Fitting a nanobody to a thiamine-binding protein

How does a binder grip a surface where small hydrophobic side chains lie among charged ones? Covering the first is favorable, but burying the second strips away water that must be replaced by suitable partners. That is the problem posed by our target, a thiamine-binding protein from Nesterenkonia. All structures and binding outcomes here are computed predictions, and none comes from an assay.

Target sequence: MLVAFSVAPATADTPEGSVSAAVAEAVRIVRASGLPHETTSMFTTLEGEWDEVFEVIRRATDAVTAVSSRVSLVIKADIRPGFTHQLTEKVTRLEQQLNRE

Starting nanobody: QVQLVESGGGLVQAGGSLRLSCAASGSISSINIRGWYRQAPGKQRELVAAIDSADRITYADSVKGRFTISRDNAKNTVYLQMNSLKPGDTAVYYCNLDQIRGYLVTQYWGQGTQVTVSS

Predicted starting complex, target first:
């Protein structure tokens, strides 16, 4: 499956330095996952199976909840059973759809 | 605005070494991640190594023990020392910078430098 996600603190009270450090940890978790990924300004796109993709999203989200009492998580998935190696062709279309919202 | 300039690629025999450099110009956020990705023909781009502003380092399993990432803050430059090169390391190597300001992540990429490892 191809999954784009965005995770952000939903509170105004968290200092920018603490938010930036939490976001940097989320980016590190994605990079260390070994999953195919690409990041744009607001979204990271992953390719993989259910458990491996959503474990990464959960861990990235946990890094943000460690510094924020409320977190906004947006997920969009393109699920095509039996297809792999879709990241290069699909990422532009999925990210364009998310950026319009 | 940030520009990234890569250097140090080329042709090398298997077992040899290369050192890649990535100089950054412009304003860089205090919280950032710098690294290297590579892409071989017909393959997906993959992380090779990354170093963040807290000096935490990540390597791909395929390069652990052979490649070393380092940073020179005075020159605003990141290096990738590649030792014990194998033909499977042949790819275009891209340097990368993620700037992090709050929840905003801004990515910059170099143009890529070819590394070719002959058997």
């Amino acid at each position: 499956m191809l999954v784009a996600f965005s995770v952000a603190p939903a509170t105004a009270d968290t200092p920018e330095g603490s938010v930036s450090a939490a976001v940097a940890e989320a980016v590190r978790i994605v990079r260390a996952s070994g999953l195919p990924h690409e990041t744009t300004s607001m979204f990271t796109t992953l390719e993989g199976e259910w458990d491996e993709v959503f474990e990464v999203i959960r861990r990235a989200t946990d890094a943000v909840t460690a510094v924020s009492s409320r977190v906004s998580l947006v997920i969009k998935a393109d699920i095509r059973p039996g297809f792999t190696h879709q990241l290069t062709e699909k990422v532009t279309r999925l990210e364009q759809q998310l950026n319009r919202e | 605005q940030v520009q990234l300039v890569e250097s140090g690629g080329g042709l090398v025999q298997a077992g040899g070494s290369l050192r890649l450099s990535c100089a950054a110009s412009g304003s860089i956020s205090s919280i950032n991640i710098r690294g290297w990705y590579r892409q071989a023909p017909g393959k997906q781009r993959e992380l090779v190594a990354a170093i963040d502003s807290a000096d935490r380092i990540t390597y791909a399993d395929s390069v652990k023990g052979r490649f070393t990432i380092s940073r020179d803050n005075a020159k605003n430059t990141v290096y990738l020392q590649m030792n014990s090169l194998k033909p499977g390391d042949t790819a275009v190597y891209y340097c990368n910078l993620d700037q992090i300001r709050g929840y905003l992540v801004t990515q910059y990429w170099g143009q890529g430098t070819q590394v070719t490892v002959s058997s």

Numbering runs sequentially along each chain rather than by an antibody scheme, and residues belong to the nanobody unless assigned to the target. Each variant is compared with the parent sequence, the best design so far.

We begin with Y103N+V105I, in the CDR3 loop. The starting design has no reliable placement on the target, so we cannot say what Tyr103 and Val105 touch. Is this variant going to bind the target worse?

Prediction: No, better, and it becomes the parent sequence. Asn103 rests against target Ala8, while Ile105 meets target Val23 and Thr39 and forms a backbone-to-backbone hydrogen bond with target Ser41. Isoleucine's extra carbon may help seat the loop, though either substitution could be responsible.

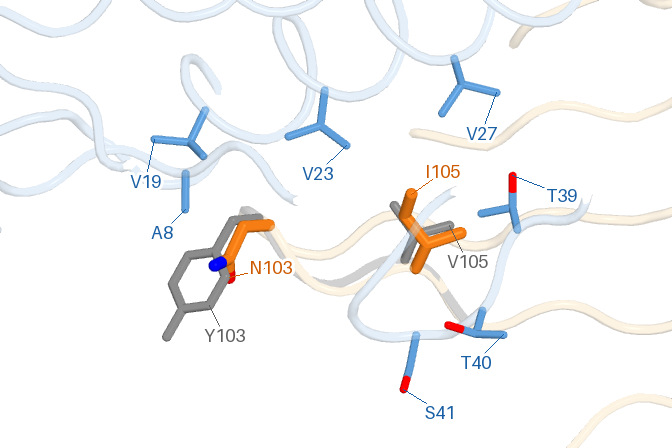
Y103N+V105I near target Ala8, Val23, Thr39 and Ser41, with old side chains gray, new ones orange and target residues blue. Each close-up shows one of several predicted models, with close polar atoms joined by dashes; the text goes by what most predictions agree on, which may be fewer bonds.

Gly35 in CDR1 makes no lasting contact, while Asp98 in CDR3 forms a salt bridge with target Arg31. How is binding affected by G35D+D98S?

Prediction: Positively, and both substitutions are kept. Asp35 takes over the salt bridge, Ser98 only grazes target Arg31, and Asn96 loses its hydrogen bond to that arginine. The negative charge has effectively moved, probably to a better place for meeting its partner.

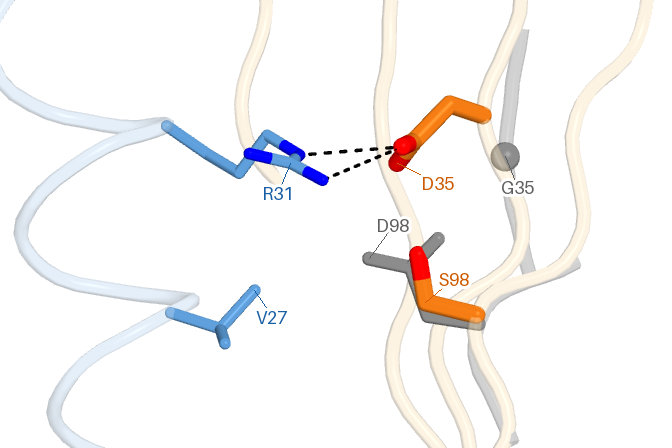
G35D+D98S beside target Val27 and Arg31.

Arg56 in CDR2 pairs with target Glu25 and lies against target Arg28, despite the like charge. Gly102 in CDR3 makes a backbone hydrogen bond to target Ser20. Would R56Y+G102L strengthen the grip?

Prediction: No, it weakens the grip greatly, leaving no dependable bound arrangement. Leucine may crowd a turn suited to glycine, but its effect cannot be separated from the loss of arginine.

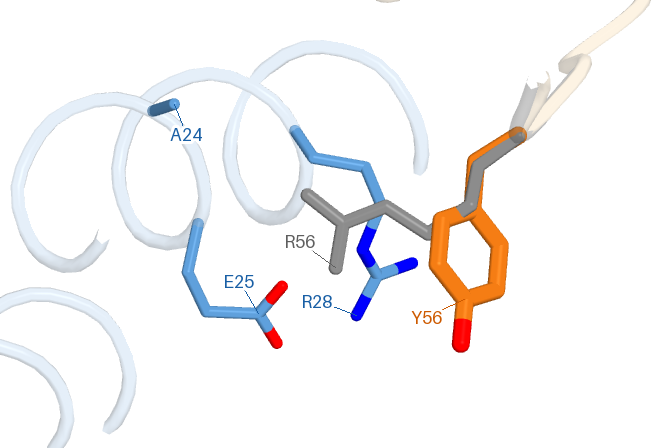
R56Y overlaid on the parent's pose, near target Glu25 and Arg28.

Now take R56W+T58D, which replaces the same arginine along with Thr58, a CDR2 residue touching target Ala32. Is this variant going to bind worse?

Prediction: No, about equally, and the parent sequence stays. Trp56 lies against target Arg28 and Arg31, and Asp58 still touches target Ala32. Asp52 gains a salt bridge to target Arg28 and Ser98 a hydrogen bond to target Arg31, while Ile31 leaves target Ala21. The gains plausibly offset the lost pairing with target Glu25.

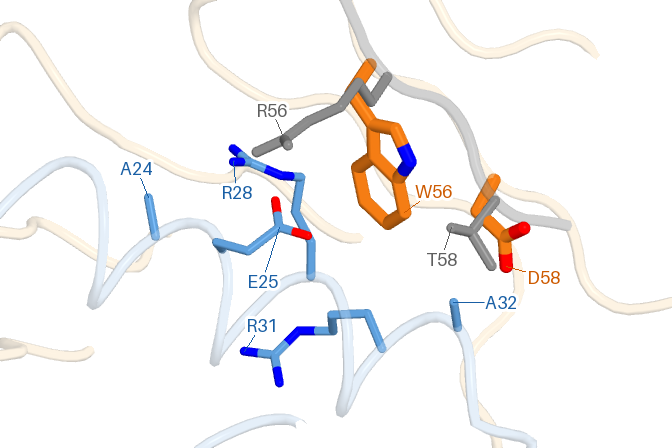
R56W+T58D with target Glu25, Arg28, Arg31 and Ala32.

In CDR3, Arg101 only brushes target Glu16 and Ser20, next to the backbone bond made by Gly102. What does R101K+G102Q do to binding?

Prediction: It hurts binding. Lys101 grazes target Ser20, while Gln102 keeps the backbone bond and adds contact with target Glu16. These contacts do not explain the decline; perhaps the loop needs glycine's unusual backbone freedom.

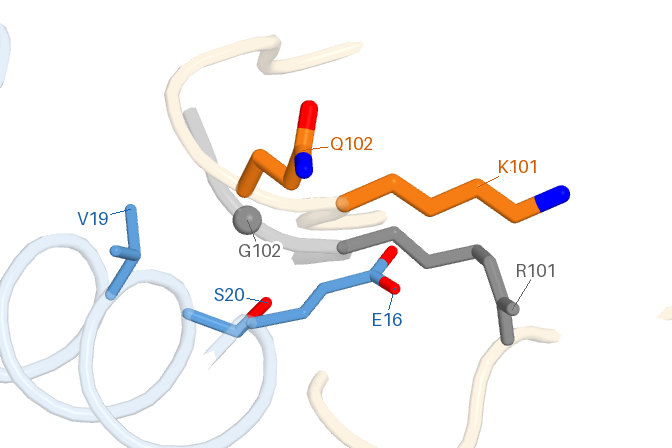
R101K+G102Q near target Glu16, Val19 and Ser20.

G102H+I105N changes that glycine together with Ile105, which sits against target Val23 and Thr39. Would it tighten the nanobody's hold?

Prediction: No, the hold is far weaker, and no clear placement emerges. Polar asparagine is probably a poor substitute beside a valine, and histidine may strain the loop.

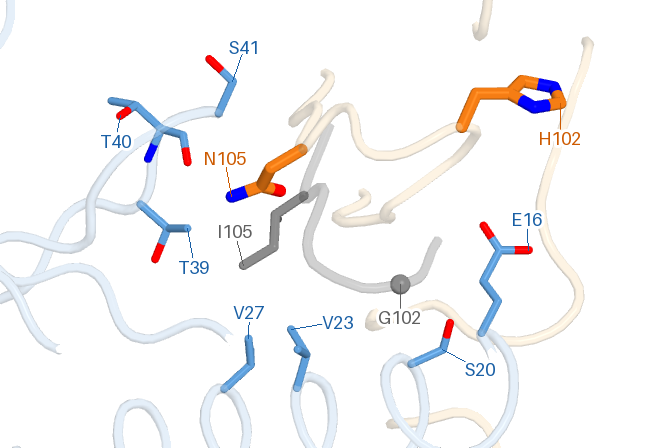
G102H+I105N overlaid on the parent's pose, by target Ser20, Val23 and Thr39.

Also in CDR3, Ile100 nestles against Ser20, Val23 and Ala24 on a target helix, and Gln107 touches Thr39 on a target strand. Is the I100L+Q107S variant going to bind worse?

Prediction: Yes, much worse, with no trustworthy contacts to inspect. Leucine branches farther from the backbone than isoleucine and may fit the helix poorly, while serine may be too short to reach the strand.

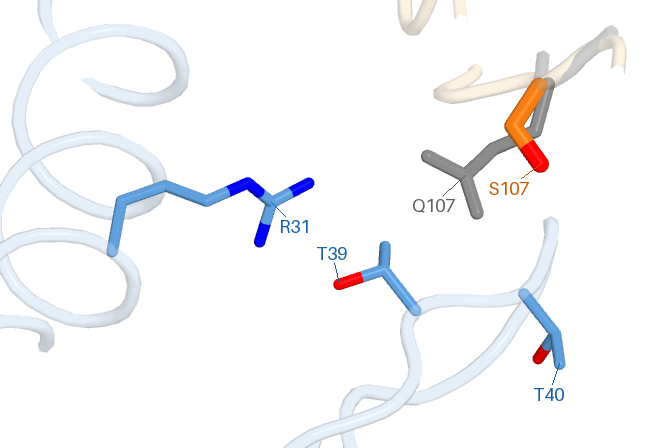
Q107S overlaid on the parent's pose, near target Arg31, Thr39 and Thr40.

Recall that Arg56 contacts target Glu25 and Arg28, and Gln107 contacts target Thr39. How is binding affected by R56G+Q107E?

Prediction: Very negatively, and the nanobody's position becomes uncertain. Glycine offers nothing to replace arginine's side-chain contacts, and glutamate brings a charge that may be costly to bury. Either could account for the loss.

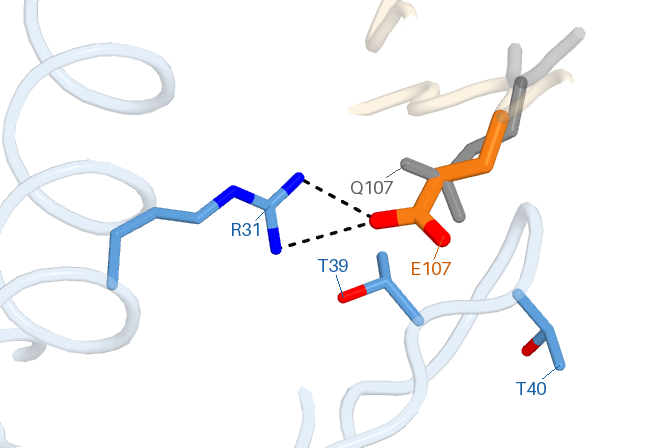
Q107E beside target Arg31, Thr39 and Thr40.

D35G+I105F alters Asp35, the partner of target Arg31, and Ile105, the neighbor of target Val23 and Thr39. Would it strengthen the grip?

Prediction: No, it weakens the grip severely, and no convincing complex forms. With Ser98 already in place, neither position 35 nor 98 offers the target arginine an acid. Phenylalanine may also be too bulky for its site.

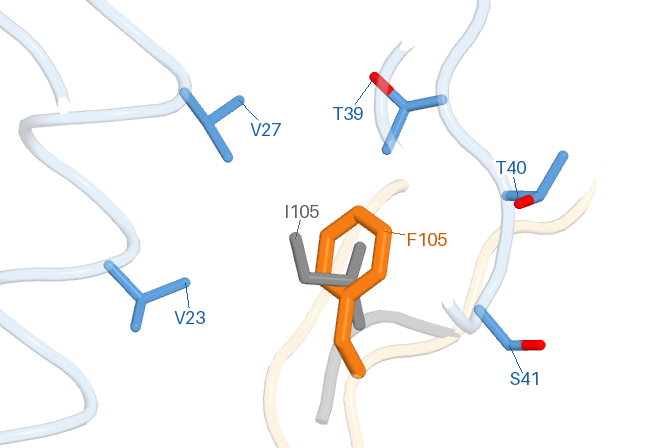
I105F overlaid on the parent's pose, among target Val23, Val27 and Thr39.

Consider D35N+I100V, at the same salt bridge and at the isoleucine lying on the target helix. Is this variant going to bind worse?

Prediction: Yes, far worse, without a reliable pose. Asparagine keeps roughly the shape of aspartate but drops the charge, and valine is one carbon short of isoleucine. At least one of these small differences appears to matter greatly.

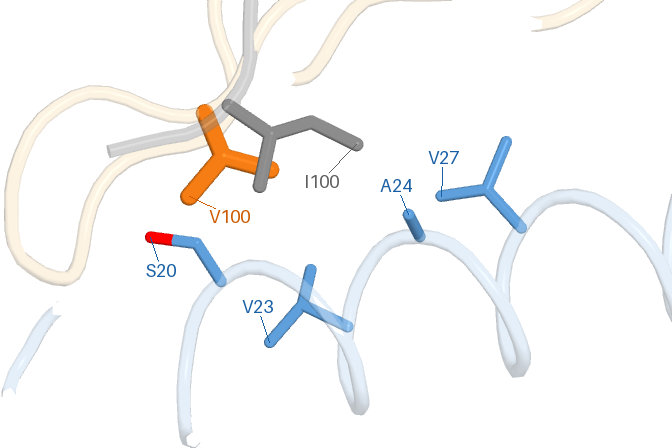
I100V overlaid on the parent's pose, against target Ser20, Val23, Ala24 and Val27.

Ile33 in CDR1 touches target Val27, and Thr58 touches target Ala32. How does binding respond to I33M+T58V?

Prediction: Positively, giving a new parent sequence. Met33 spans target Val27, Arg28 and Arg31, while Val58 stays on target Ala32. Asn32 now reaches target Ala24 and Ile100 reaches target Val27, although Ile31 leaves target Ser20 and Ala21. Flexible methionine may suit the hydrocarbon stems of the arginines, and valine may match alanine better than threonine does.

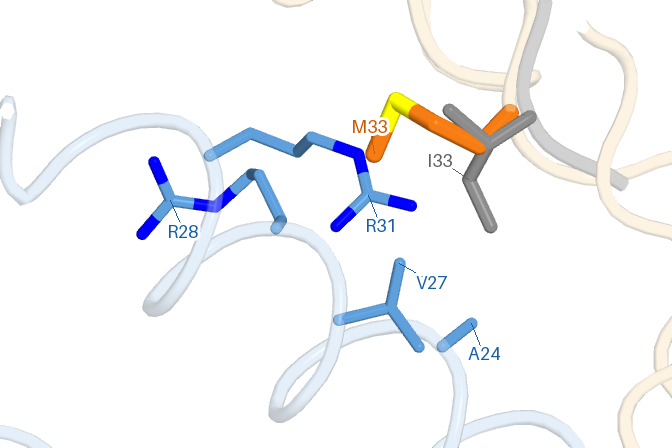
I33M with target Ala24, Val27, Arg28 and Arg31.

In CDR2, Ile57 has no consistent contact, and Val58 meets only target Ala32. Would I57P+V58I strengthen how the binder grips the target?

Prediction: Yes, it strengthens binding, and both substitutions carry forward. Ile58 covers target Arg28, Arg31 and Ala32. Pro57 scarcely reaches target Arg28, but Asp52 gains a salt bridge to it. Proline may steady the loop while the larger isoleucine fills more space.

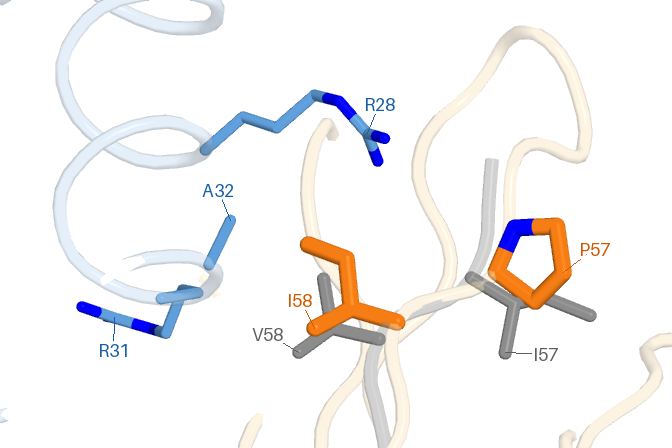
I57P+V58I beside target Arg28, Arg31 and Ala32.

Met33 lies across target Val27, Arg28 and Arg31, and Asn103 rests on target Ala8. Is the M33V+N103D variant going to bind worse?

Prediction: Yes, worse. Asp103 still meets target Ala8, but Val33 reaches only target Val27. The recent contact shifts at Ile31, Asn32 and Ile100 reverse, and Ala50 now touches target Arg31. This suggests that methionine's reach matters, although the new charge may contribute to the decline.

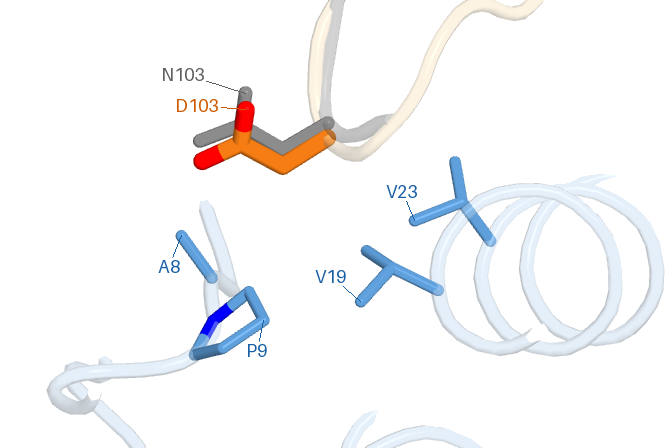
N103D near target Ala8, Pro9, Val19 and Val23.

By now Arg56 adds a backbone hydrogen bond to target Arg28 to its earlier contacts, and Ile100 covers target Ser20, Val23, Ala24 and Val27. How is binding affected by R56A+I100L?

Prediction: Negatively, by a wide margin, with no settled placement. Both variants containing Leu100 fare badly, which hints at a shape requirement, but each also shortens another contacting side chain.

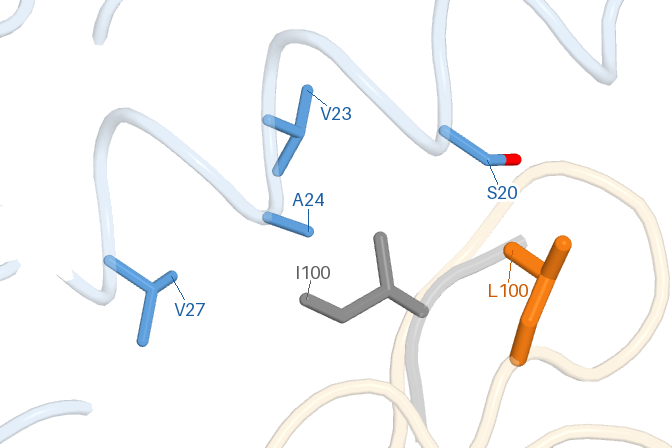
I100L overlaid on the parent's pose, by target Ser20, Val23, Ala24 and Val27.

Arg101 still skims target Glu16 and Ser20, and Gln107 leans on target Thr39. Would R101A+Q107N give a firmer grip?

Prediction: No, it weakens the grip. Ala101 keeps the same faint contacts, and Asn107 trades packing for a hydrogen bond to the backbone of target Thr39. That bond may not repay the lost packing, or arginine may help through longer-range attraction.

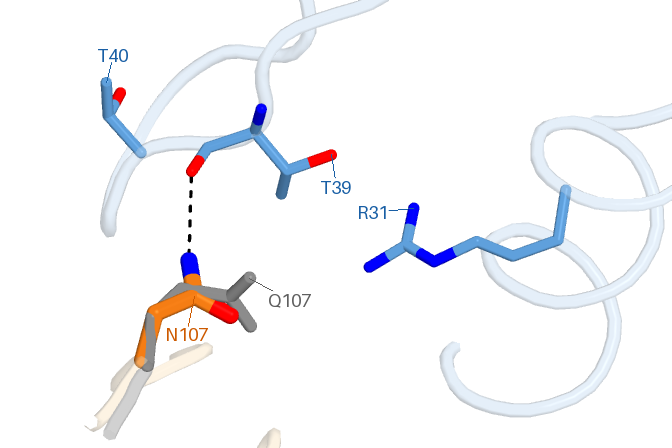
Q107N with target Arg31, Thr39 and Thr40.

Asp52 in CDR2 pairs with target Arg28, while Ile58 lies over target Arg28, Arg31 and Ala32. Is the D52A+I58E variant going to bind worse?

Prediction: Yes, much worse, and its placement is unresolved. A salt bridge and a hydrophobic side chain disappear together, and simply putting another acid near the arginines apparently cannot compensate.

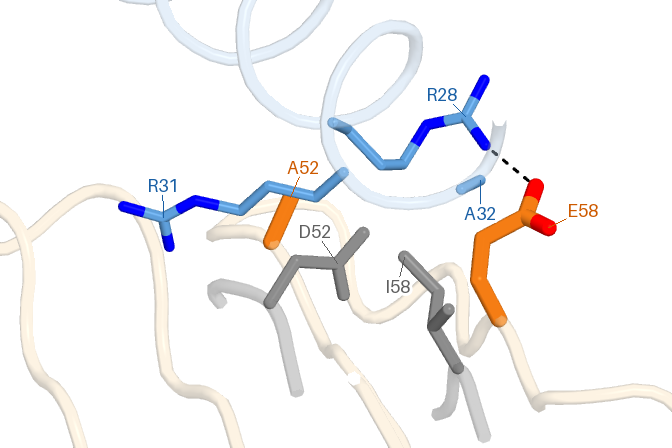
D52A+I58E near target Arg28, Arg31 and Ala32.

Asn32 in CDR1 touches target Ala24, part of the helical patch under Ile100. How is binding affected by N32Q+I100H?

Prediction: Very negatively. Gln32 keeps its contact, but His100 holds only target Val23 and Ala24, losing target Ser20 and Val27. Ile105 regains a backbone bond with target Ser41 that the parent lacks, yet this is not enough. A flat, polar ring probably fits the patch poorly.

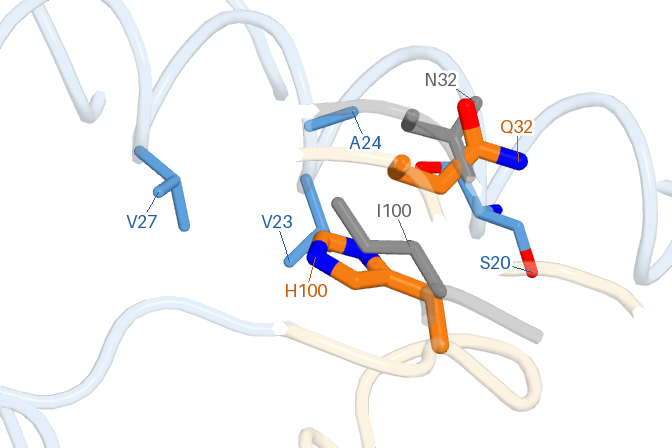
N32Q+I100H against target Ser20, Val23, Ala24 and Val27.

Arg56 engages target Glu25 and Arg28, and Pro57 just brushes the latter. Would R56K+P57L strengthen the hold?

Prediction: No, it weakens it. Lys56 loses the salt bridge and backbone bond but remains near the like charge of target Arg28, and Leu57 makes no stable contact. Asp52 and Ile58 also let go of that arginine, suggesting that the parent's arginine, proline or both help organize CDR2.

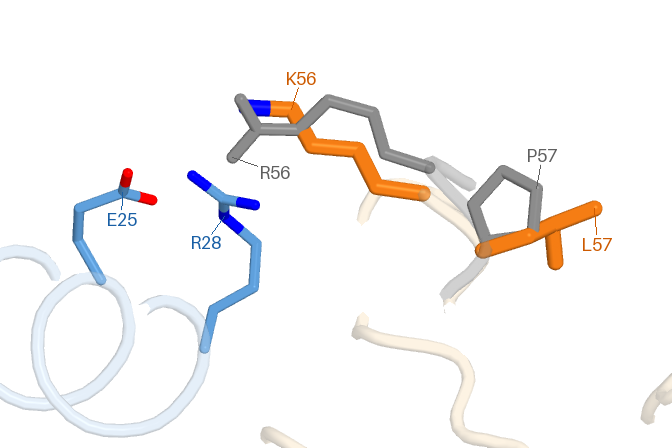
R56K+P57L beside target Glu25 and Arg28.

The best design overall is therefore I33M+G35D+I57P+T58I+D98S+Y103N+V105I. It is predicted to bind far better than the starting nanobody, with moderate confidence in the modelled interface.

Final sequence: QVQLVESGGGLVQAGGSLRLSCAASGSISSINMRDWYRQAPGKQRELVAAIDSADRPIYADSVKGRFTISRDNAKNTVYLQMNSLKPGDTAVYYCNLSQIRGNLITQYWGQGTQVTVSS

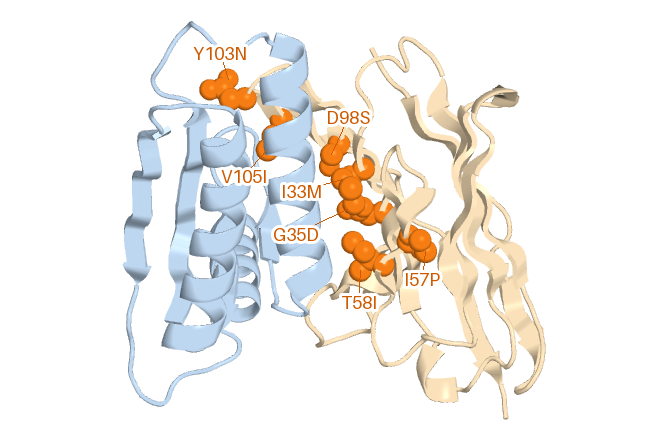
The whole final complex, with the target pale blue, the nanobody pale orange and side chains that differ from the start as orange spheres.

So what does this target want from a binder? The predictions favor giving its arginines both charge partners and hydrophobic cover: Asp35 for target Arg31, Asp52 for target Arg28, and Met33 and Ile58 against both. In the framework, Tyr37 and Leu47 meet target Arg31 and His37, and Gln44 hydrogen-bonds to target Glu47. Arg56, followed by Pro57, pairs with target Glu25, although tryptophan at 56 does about as well in an earlier parent when accompanied by Asp58.

In CDR3, the predictions favor isoleucines at 100 and 105 around target Val23, glycine at 102 beside target Ser20, and neutral amides, Asn103 and Gln107, at target Ala8 and Thr39. They argue against removing the acid at 35 or 52, reshaping Ile100, enlarging Gly102, putting a polar or aromatic residue at 105, or shortening the side chains at 33, 56 and 107. Because the substitutions come in pairs, each single-position preference remains an inference.